The target is a DUF1566 domain-containing protein from Campylobacter concisus.

Target sequence: MEVVRDNIYKLMWQDGDLPPFRMYYDKAVQYCENLNFAGFDDWRLPTVNELLSIIDYSKYSSAMNLAFKYADIPSGKYWSSTKSADDSSDVWVVDFDNGEDFRYSVSSHKGLVRCVRQY

Starting binder sequence: MKKFNDPYQLYLLPKFEKVAKEWAKILNRIFKKLNVSEEEQKELIKTFRFRFRNIAERAIEEGESEKEIEKKLKKDFERFARQIIKHYYEEKNQ

Structure prediction before any mutation:
């Protein structure tokens, strides 16, 4: 089972057995909360800033370099846990194609999921 | 086999390319049964192809036998298909 460690922010990222399908927000939250992976059960959806941090590759340690194989998961739009300040029914999403963030309505859109934990 | 000076080593094992095509046909039948949208089908096939190629290339680089590579590919495919079936079956019935 594979994980990626960010020793600067003390984050551990799921990098194995990722769901290959998009899902609605509530299911994405539940997926991470119910995930038992690599011997841990305290996984959660990442914040928008945490997702953005793994796109800015030059800022992170060599451990990050080894495990994020963007080619294993096609680029796509990933849910974050960060709610929009304007509307709590909207959530920030990060597009791994171009590194941009947008807002999705939790009722209208499906997104990919990659879980993280604090260690 | 342990020396990967030749960038076309994967295609030197045409059996794996044939297996990938056969398993993509199985996925297409699953998608049809579960009414997976065309957009999602294209994304899932792309993901399957990337996983298949990465597993095979890594196993070849590590010098694994053809049988061990097939075992890894089959194990990953079964998990991939199971995740898809479970997810879309639940979506279809809700």
């Amino acid at each position: 089972m594979e994980v990626v460690r960010d020793n600067i922010y003390k984050l551990m990222w799921q990098d194995g057995d990722l769901p290959p399908f998009r899902m609605y927000y509530d299911k994405a939250v539940q997926y991470c909360e119910n995930l038992n992976f690599a011997g841990f059960d305290d996984w959660r959806l990442p914040t928008v800033n945490e997702l953005l941090s793994i796109i800015d590759y030059s800022k992170y340690s060599s451990a990050m370099n080894l495990a994020f194989k963007y080619a294993d998961i096609p680029s796509g739009k990933y849910w974050s846990s960060t709610k929009s300040a304007d509307d709590s029914s909207d959530v920030w999403v990060v597009d791994f194609d171009n590194g941009e963030d947008f807002r999705y309505s939790v009722s209208s859109h499906k997104g990919l999921v990659r879980c993280v934990r604090q260690y | 086999m342990k020396k990967f000076n030749d960038p076309y080593q994967l295609y030197l094992l045409p059996k794996f390319e044939k297996v990938a095509k056969e398993w993509a046909k199985i996925l297409n039948r699953i998608f049809k049964k579960l009414n997976v949208s065309e957009e999602e089908q294209k994304e899932l096939i792309k993901t399957f192809r990337f996983r298949f190629r990465n597993i095979a290339e890594r196993a070849i680089e590590e010098g694994e036998s053809e049988k061990e590579i097939e075992k890894k590919l089959k194990k990953d495919f079964e998990r991939f298909a199971r995740q898809i079936i479970k997810h879309y079956y639940e979506e279809k019935n809700q």

The structures, and whether binding rises or falls with each change, come from computation and have not been checked by experiment.

The first design combines Lys46→Ala in the binder's second helix with Gln83→Met in its third. Lys46 has no lasting contact with the target, while Gln83 rests against target Pro20. The design is expected to be a stronger binder and becomes the parent sequence, the one on which further edits are made and judged. Ala46 grazes target Pro74, and Met83 stays against Pro20. A nonpolar chain plausibly suits the proline ring better than an amide, though this comparison cannot separate the two edits.

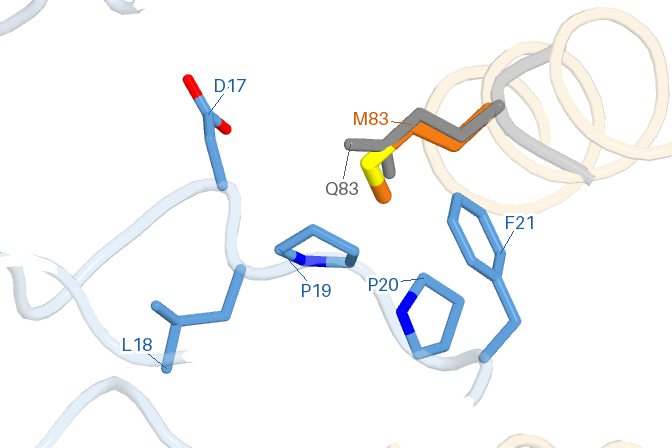
Binder edit Gln83→Met beside target Asp17, Leu18, Pro19, Pro20 and Phe21, with the old side chain gray, the new one orange and target residues blue. Dashes in these pictures mark polar contacts in a single prediction; the text goes by what most predictions agree on, which may be fewer bonds.

Ile84→Ser changes a third-helix residue that only brushes target Pro20 and Phe21. By the model, this design is far less likely to bind, and it is set aside. No reliable placement on the target emerges. Despite its light contact, isoleucine may supply nonpolar bulk that supports the binding face, which a small polar serine cannot do.

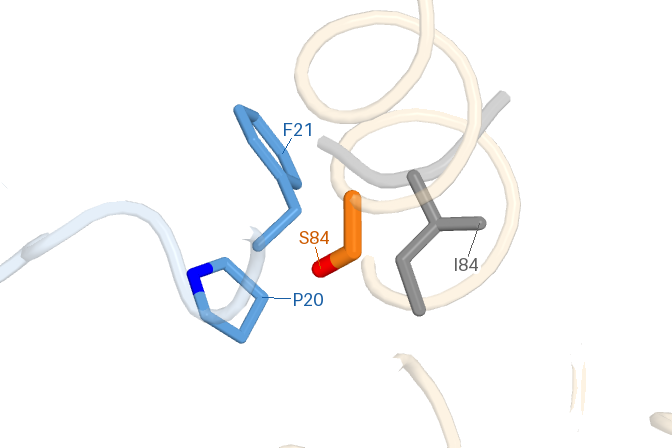
Ile84→Ser laid onto the earlier design's pose, with target Pro20 and Phe21.

The next design pairs Asn54→Thr with His87→Asp. Asn54, in the second helix, has no consistent partner on the target, and His87, in the third, lies against target Phe21. The pair is predicted to be severely damaging and is dropped. The model cannot settle on a bound arrangement. A carboxylate is probably a poor neighbor for the phenylalanine ring, but threonine, which is less suited to helices, could share the blame.

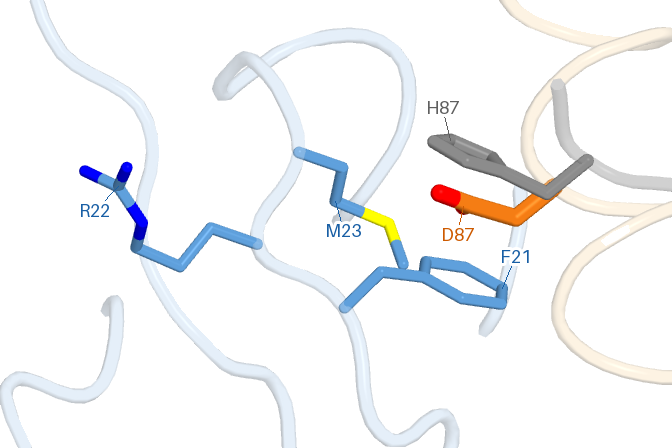
His87→Asp laid onto the earlier design's pose, with target Phe21, Arg22 and Met23.

Lys25→Glu reverses a charge in the binder's first helix, at a position that does not engage the target. The edit is predicted to be tolerated, with no real gain, so the parent sequence keeps lysine. Glu25 also stays clear of the target, which probably explains why its charge matters little.

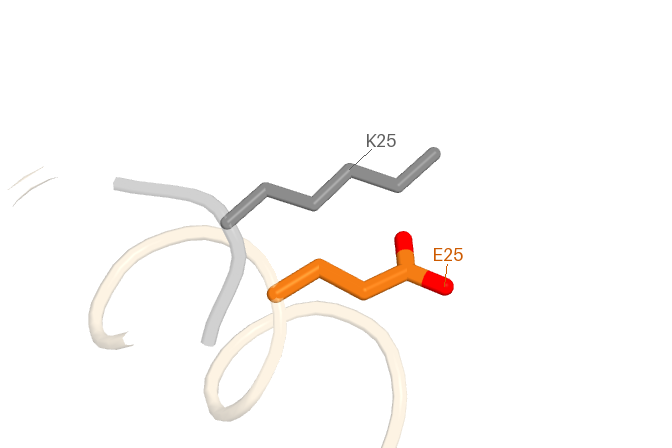
Lys25→Glu, with no target residue close enough to draw.

Asp76→Gly removes a third-helix side chain that has no regular contact with the target. This design ranks higher and takes over as the parent sequence. Gly76 finds no partner either, but the second helix gains contacts: binder Arg51 hydrogen-bonds to the backbone of target Leu18 and leans on Tyr70, and binder Asn54 hydrogen-bonds to the backbone of target Lys69. Glycine usually weakens a helix, so the benefit may be indirect, with the loss of the aspartate letting the binder sit differently.

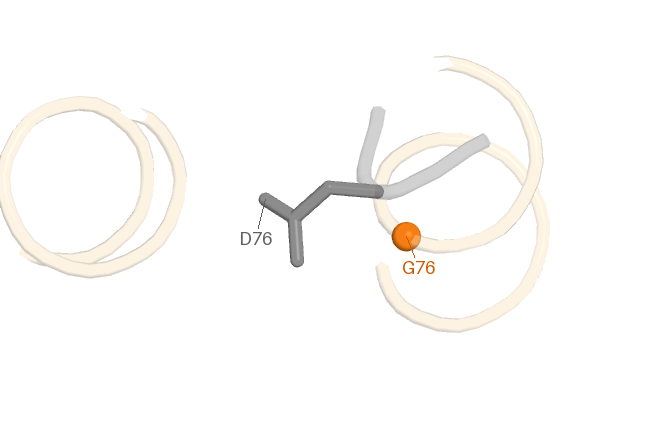
Asp76→Gly, with no target residue near enough to be shown.

Met83→Leu puts a branched side chain where the binder's methionine meets target Pro20. The result is expected to be a weaker binder, and methionine stays. Leu83 still reaches Pro20, but binder Arg51 trades target Tyr70 for Asp72, and binder Asn54 loses its bond to the Lys69 backbone. Nonpolar character alone seems insufficient here, and methionine's longer, more flexible chain may fit better.

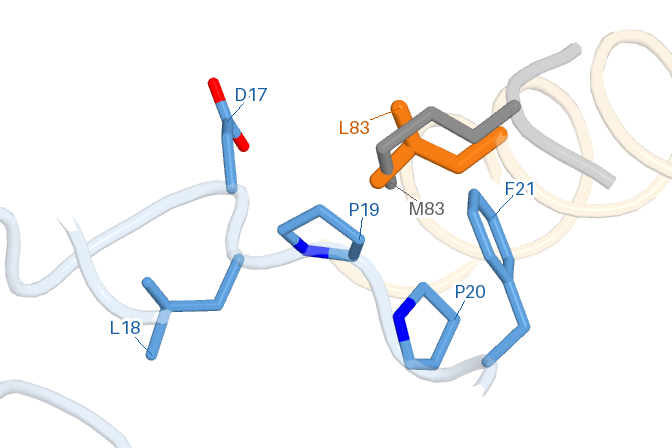
Met83→Leu beside target Asp17, Leu18, Pro19, Pro20 and Phe21.

Arg51→Leu replaces the second-helix arginine that hydrogen-bonds to the backbone of target Leu18 and lies against Leu18 and Tyr70. The edit is predicted to destabilize the complex greatly and is not kept. The binder no longer has a well-defined position. Leucine has neither arginine's reach nor a side-chain hydrogen-bond donor, so the likely cause is the loss of an anchor to the target backbone.

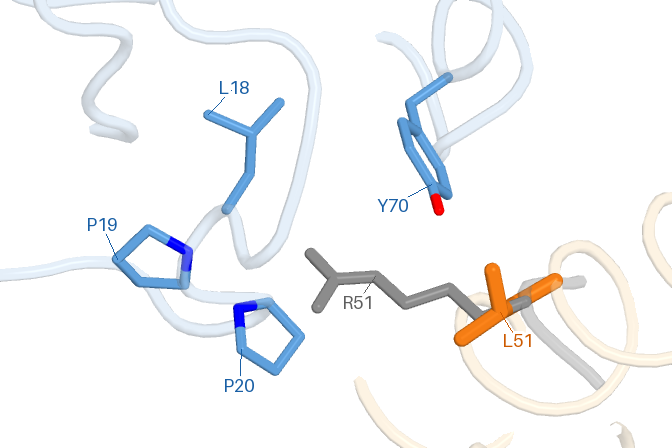
Arg51→Leu with target Leu18, Pro19, Pro20 and Tyr70.

Glu90→Ala alters a third-helix residue that forms a salt bridge with target Lys27. The design ranks about level with the parent sequence, which retains glutamate. Ala90 has no lasting target contact, and target Tyr70 now touches binder Arg58 instead of Arg51. The salt bridge appears dispensable, perhaps because water competes for both charges.

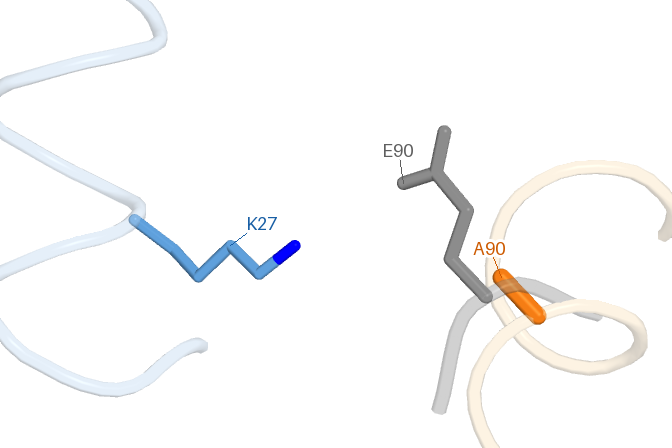
Glu90→Ala beside target Lys27.

Ile84→Tyr places an aromatic ring at the binder position that lightly touches target Pro20 and Phe21. The model finds this design much less likely to bind, so isoleucine remains. No trustworthy complex is predicted. With both the smaller serine and the larger tyrosine faring badly, the site seems to need a medium-sized, fully nonpolar side chain.

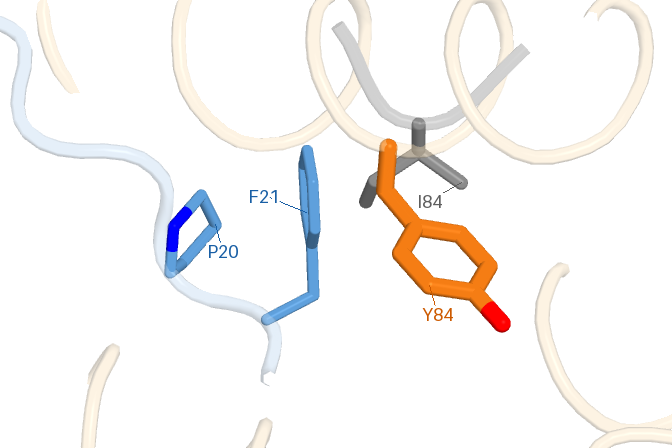
Ile84→Tyr beside target Pro20 and Phe21.

Met83→Gln restores the binder's starting residue where methionine sits against target Pro20. This design ranks lower and is not carried forward. Gln83 keeps the Pro20 contact and adds hydrogen bonds to the backbone of target Asp17 and Leu18. Binder Asn54 also touches target Tyr70 and bonds to its backbone, while binder Arg51 loses that tyrosine. The added bonds may not repay the cost of stripping water from an amide. Because the edit stands alone, it supports a real contribution from Met83 to the first design's gain.

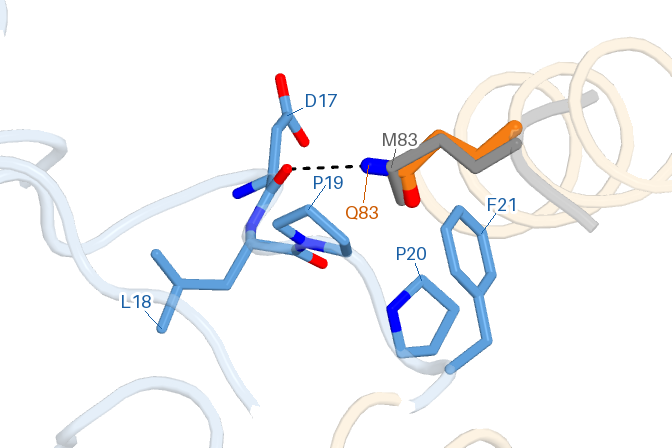
Met83→Gln with target Asp17, Leu18, Pro19, Pro20 and Phe21.

Phe50→Lys and Arg51→Met change neighbors in the second helix. Phe50 lies against target Tyr70 and Ile73, and Arg51 touches Leu18 and Tyr70 while bonding to the Leu18 backbone. A far weaker binder is expected, and both edits are discarded. The model offers no dependable binding arrangement. Methionine, like leucine, cannot donate arginine's hydrogen bond, and lysine puts a charge against nonpolar side chains. Either could be enough, so the importance of Phe50 remains unresolved.

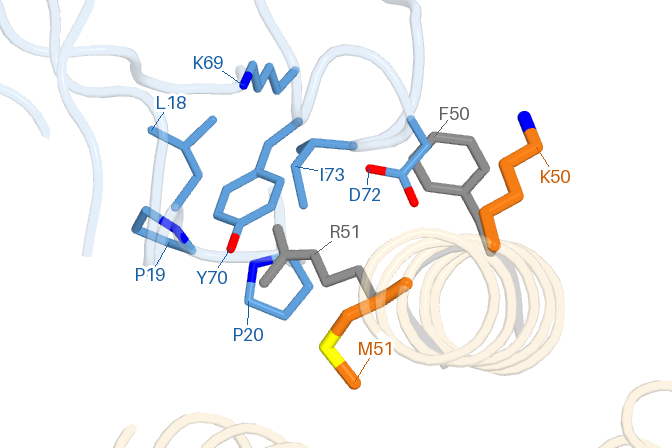
Arg51→Met and Phe50→Lys with target Leu18, Pro19, Pro20, Lys69, Tyr70, Asp72 and Ile73.

Arg51→Pro again changes the binder residue that spans target Leu18 and Tyr70. It is predicted to be highly damaging, and arginine is retained. The binder's placement is once more uncertain. Proline lacks the donor group, as do the other replacements tried here, and it probably distorts the helix too.

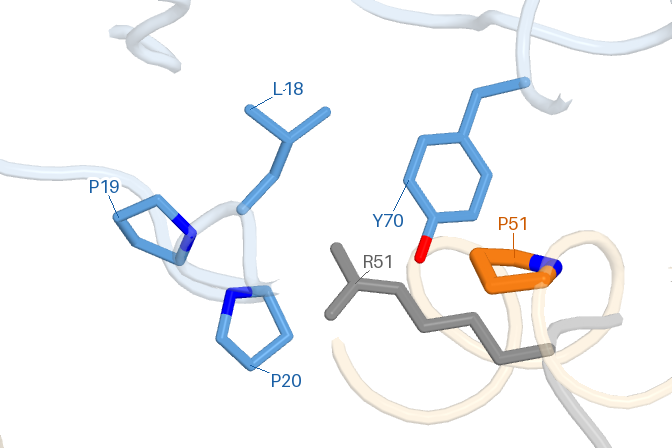
Arg51→Pro laid onto the earlier design's pose, with target Leu18, Pro19, Pro20 and Tyr70.

Lys2→Gly, in the binder's N-terminal loop, comes together with Ala20→Ile and Lys33→Ala in the first helix. None of the old residues stays in contact with the target. The combination is predicted to be advantageous, and all three edits enter the parent sequence. The new residues do not engage the target either, while binder Arg51 loses target Tyr70 and binder Asn54 loses its bond to the Lys69 backbone. The contacts do not explain the gain. Better packing within the binder or less positive charge might, but no single edit can be credited.

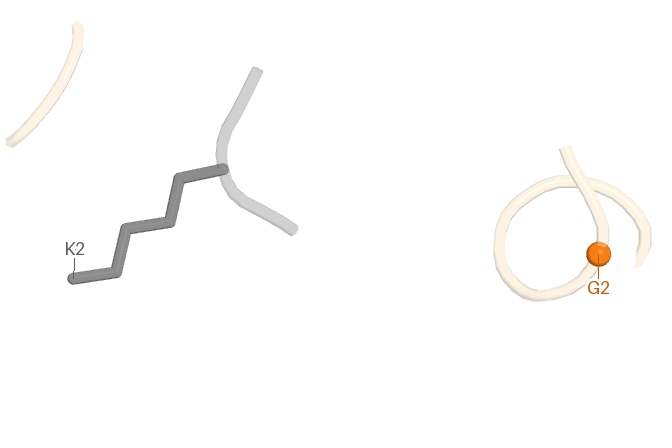
Lys2→Gly, with the old binder laid onto the new pose and no target residue close enough to draw.

Lys21→Glu reverses another first-helix charge on a residue with no persistent target contact. The edit is predicted to stabilize the complex and joins the parent sequence. Glu21 stays away from the target, and the only contact change is that binder Thr47 leaves target Ile73, which does not account for the result. Since the same swap at position 25 makes little difference, a local effect within the binder seems likelier than a general preference for negative charge.

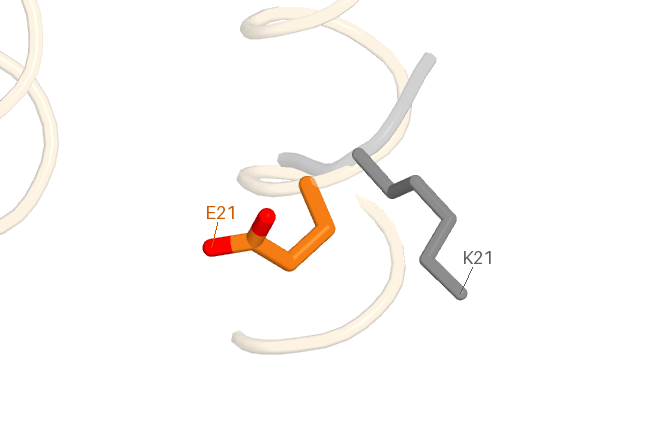
Lys21→Glu, with no target residue within drawing range.

Leu44→Phe enlarges a second-helix residue nestled against target Pro20 and Phe21. The design ranks far lower, and leucine is kept. Phe44 touches the same residues, but on the third helix His87 no longer lies against target Lys27 and Tyr88 parts from target Phe21. The rigid ring probably crowds the site and pushes that helix away.

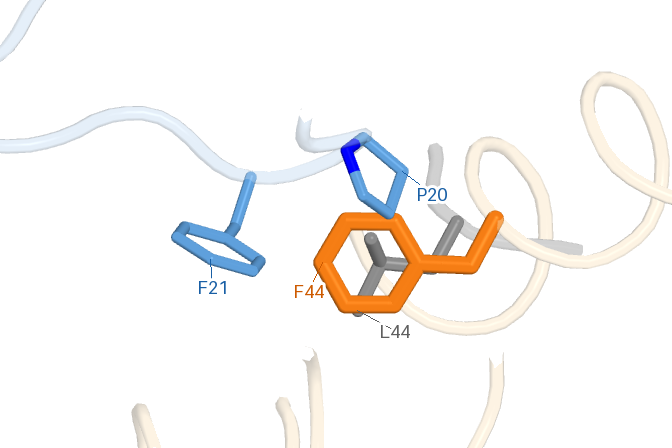
Leu44→Phe beside target Pro20 and Phe21.

Glu62→Asp shortens an acidic side chain in the second helix that has no firm partner on the target. Predicted binding is essentially unchanged, and so the parent sequence stands. Asp62 keeps the charge and likewise makes no lasting contact, so side-chain length seems to matter little here.

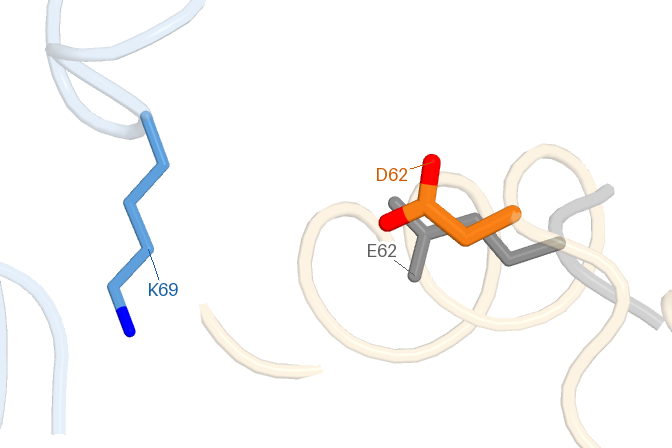
Glu62→Asp near target Lys69.

Leu44→Met, Arg58→Phe and Glu91→Lys are made together. Leu44 touches target Pro20 and Phe21, Arg58 rests on target Lys69 and hydrogen-bonds to its backbone, and Glu91 forms a salt bridge with target Lys110. This design is less likely to bind, by the model, and is left behind. Met44 keeps leucine's partners, Phe58 touches Lys69 without the hydrogen bond, and Lys91 brings a positive charge close to Lys110. Binder Met83 also loses target Phe21, and binder His87 loses both its packing and its hydrogen bond with target Lys27. Repulsion at Lys110 could be loosening the third helix, though the edits' separate effects are unknown.

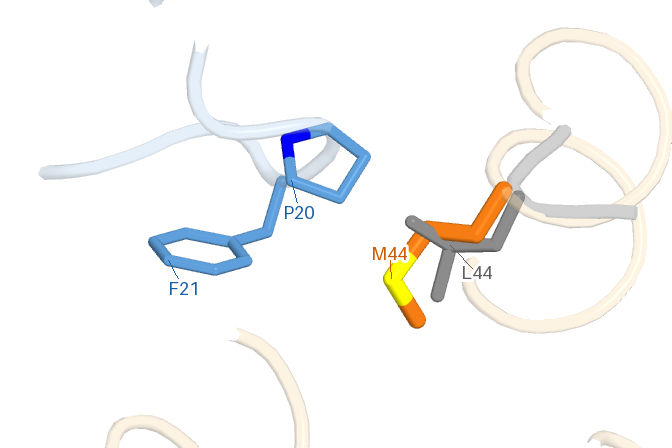
Leu44→Met beside target Pro20 and Phe21.

Arg58→Ser, on its own, shortens the second-helix residue that lies along target Lys69 and bonds to its backbone. The edit is predicted to be tolerated but brings no advantage, so it is not adopted. Ser58 only skims Lys69, and binder His87 stops packing against target Lys27. The Arg58 hydrogen bond therefore seems optional, and its loss is unlikely to explain the preceding design's decline.

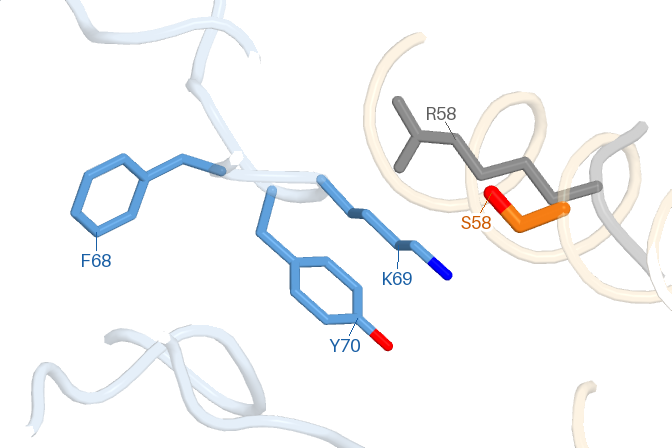
Arg58→Ser with target Phe68, Lys69 and Tyr70.

The best design overall is the parent sequence reached with Lys21→Glu, which also carries Lys2→Gly, Ala20→Ile, Lys33→Ala, Lys46→Ala, Asp76→Gly and Gln83→Met. It ranks far higher than the starting binder, and its interface is predicted with confidence.

Best binder sequence: MGKFNDPYQLYLLPKFEKVIEEWAKILNRIFKALNVSEEEQKELIATFRFRFRNIAERAIEEGESEKEIEKKLKKGFERFARMIIKHYYEEKNQ

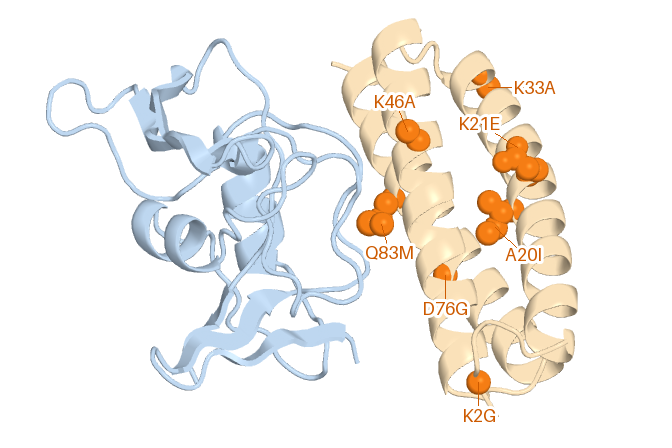
The whole final complex, with the target pale blue, the binder pale orange and side chains that differ from the start shown as orange spheres.

Against this target, the predictions favor closely fitted nonpolar side chains around the loop residues Pro20 and Phe21. The binder's second and third helices cover them with Leu44, Phe80, Met83, Ile84, His87 and Tyr88. Shape appears to matter as much as chemistry: methionine is preferred to leucine or glutamine at 83, isoleucine to serine or tyrosine at 84, and leucine to phenylalanine at 44.

The predictions also favor arginine at binder position 51, where it bonds to the backbone of target Leu18 and, in the best design, forms a salt bridge with Asp72. Nearby, binder Thr47 meets target Asp72, Phe50 meets Asp72 and Ile73, and Ile55 meets Tyr70, though none of these three is tested alone.

Complementary charges complete the modelled interface, pairing binder Glu43, Arg79, Glu90 and Glu91 with target Arg22, Asp17, Lys27 and Lys110, respectively. Glu90 and Arg58 can each be replaced by a small residue at little predicted cost, while edits outside the contact surface, such as Gly76 and Glu21, can help. The predictions argue most clearly against removing Arg51, resizing Ile84 or putting a bulky ring at 44. More tentatively, because these edits come only in combinations, they discourage aspartate at 87 and lysine at 50 or 91.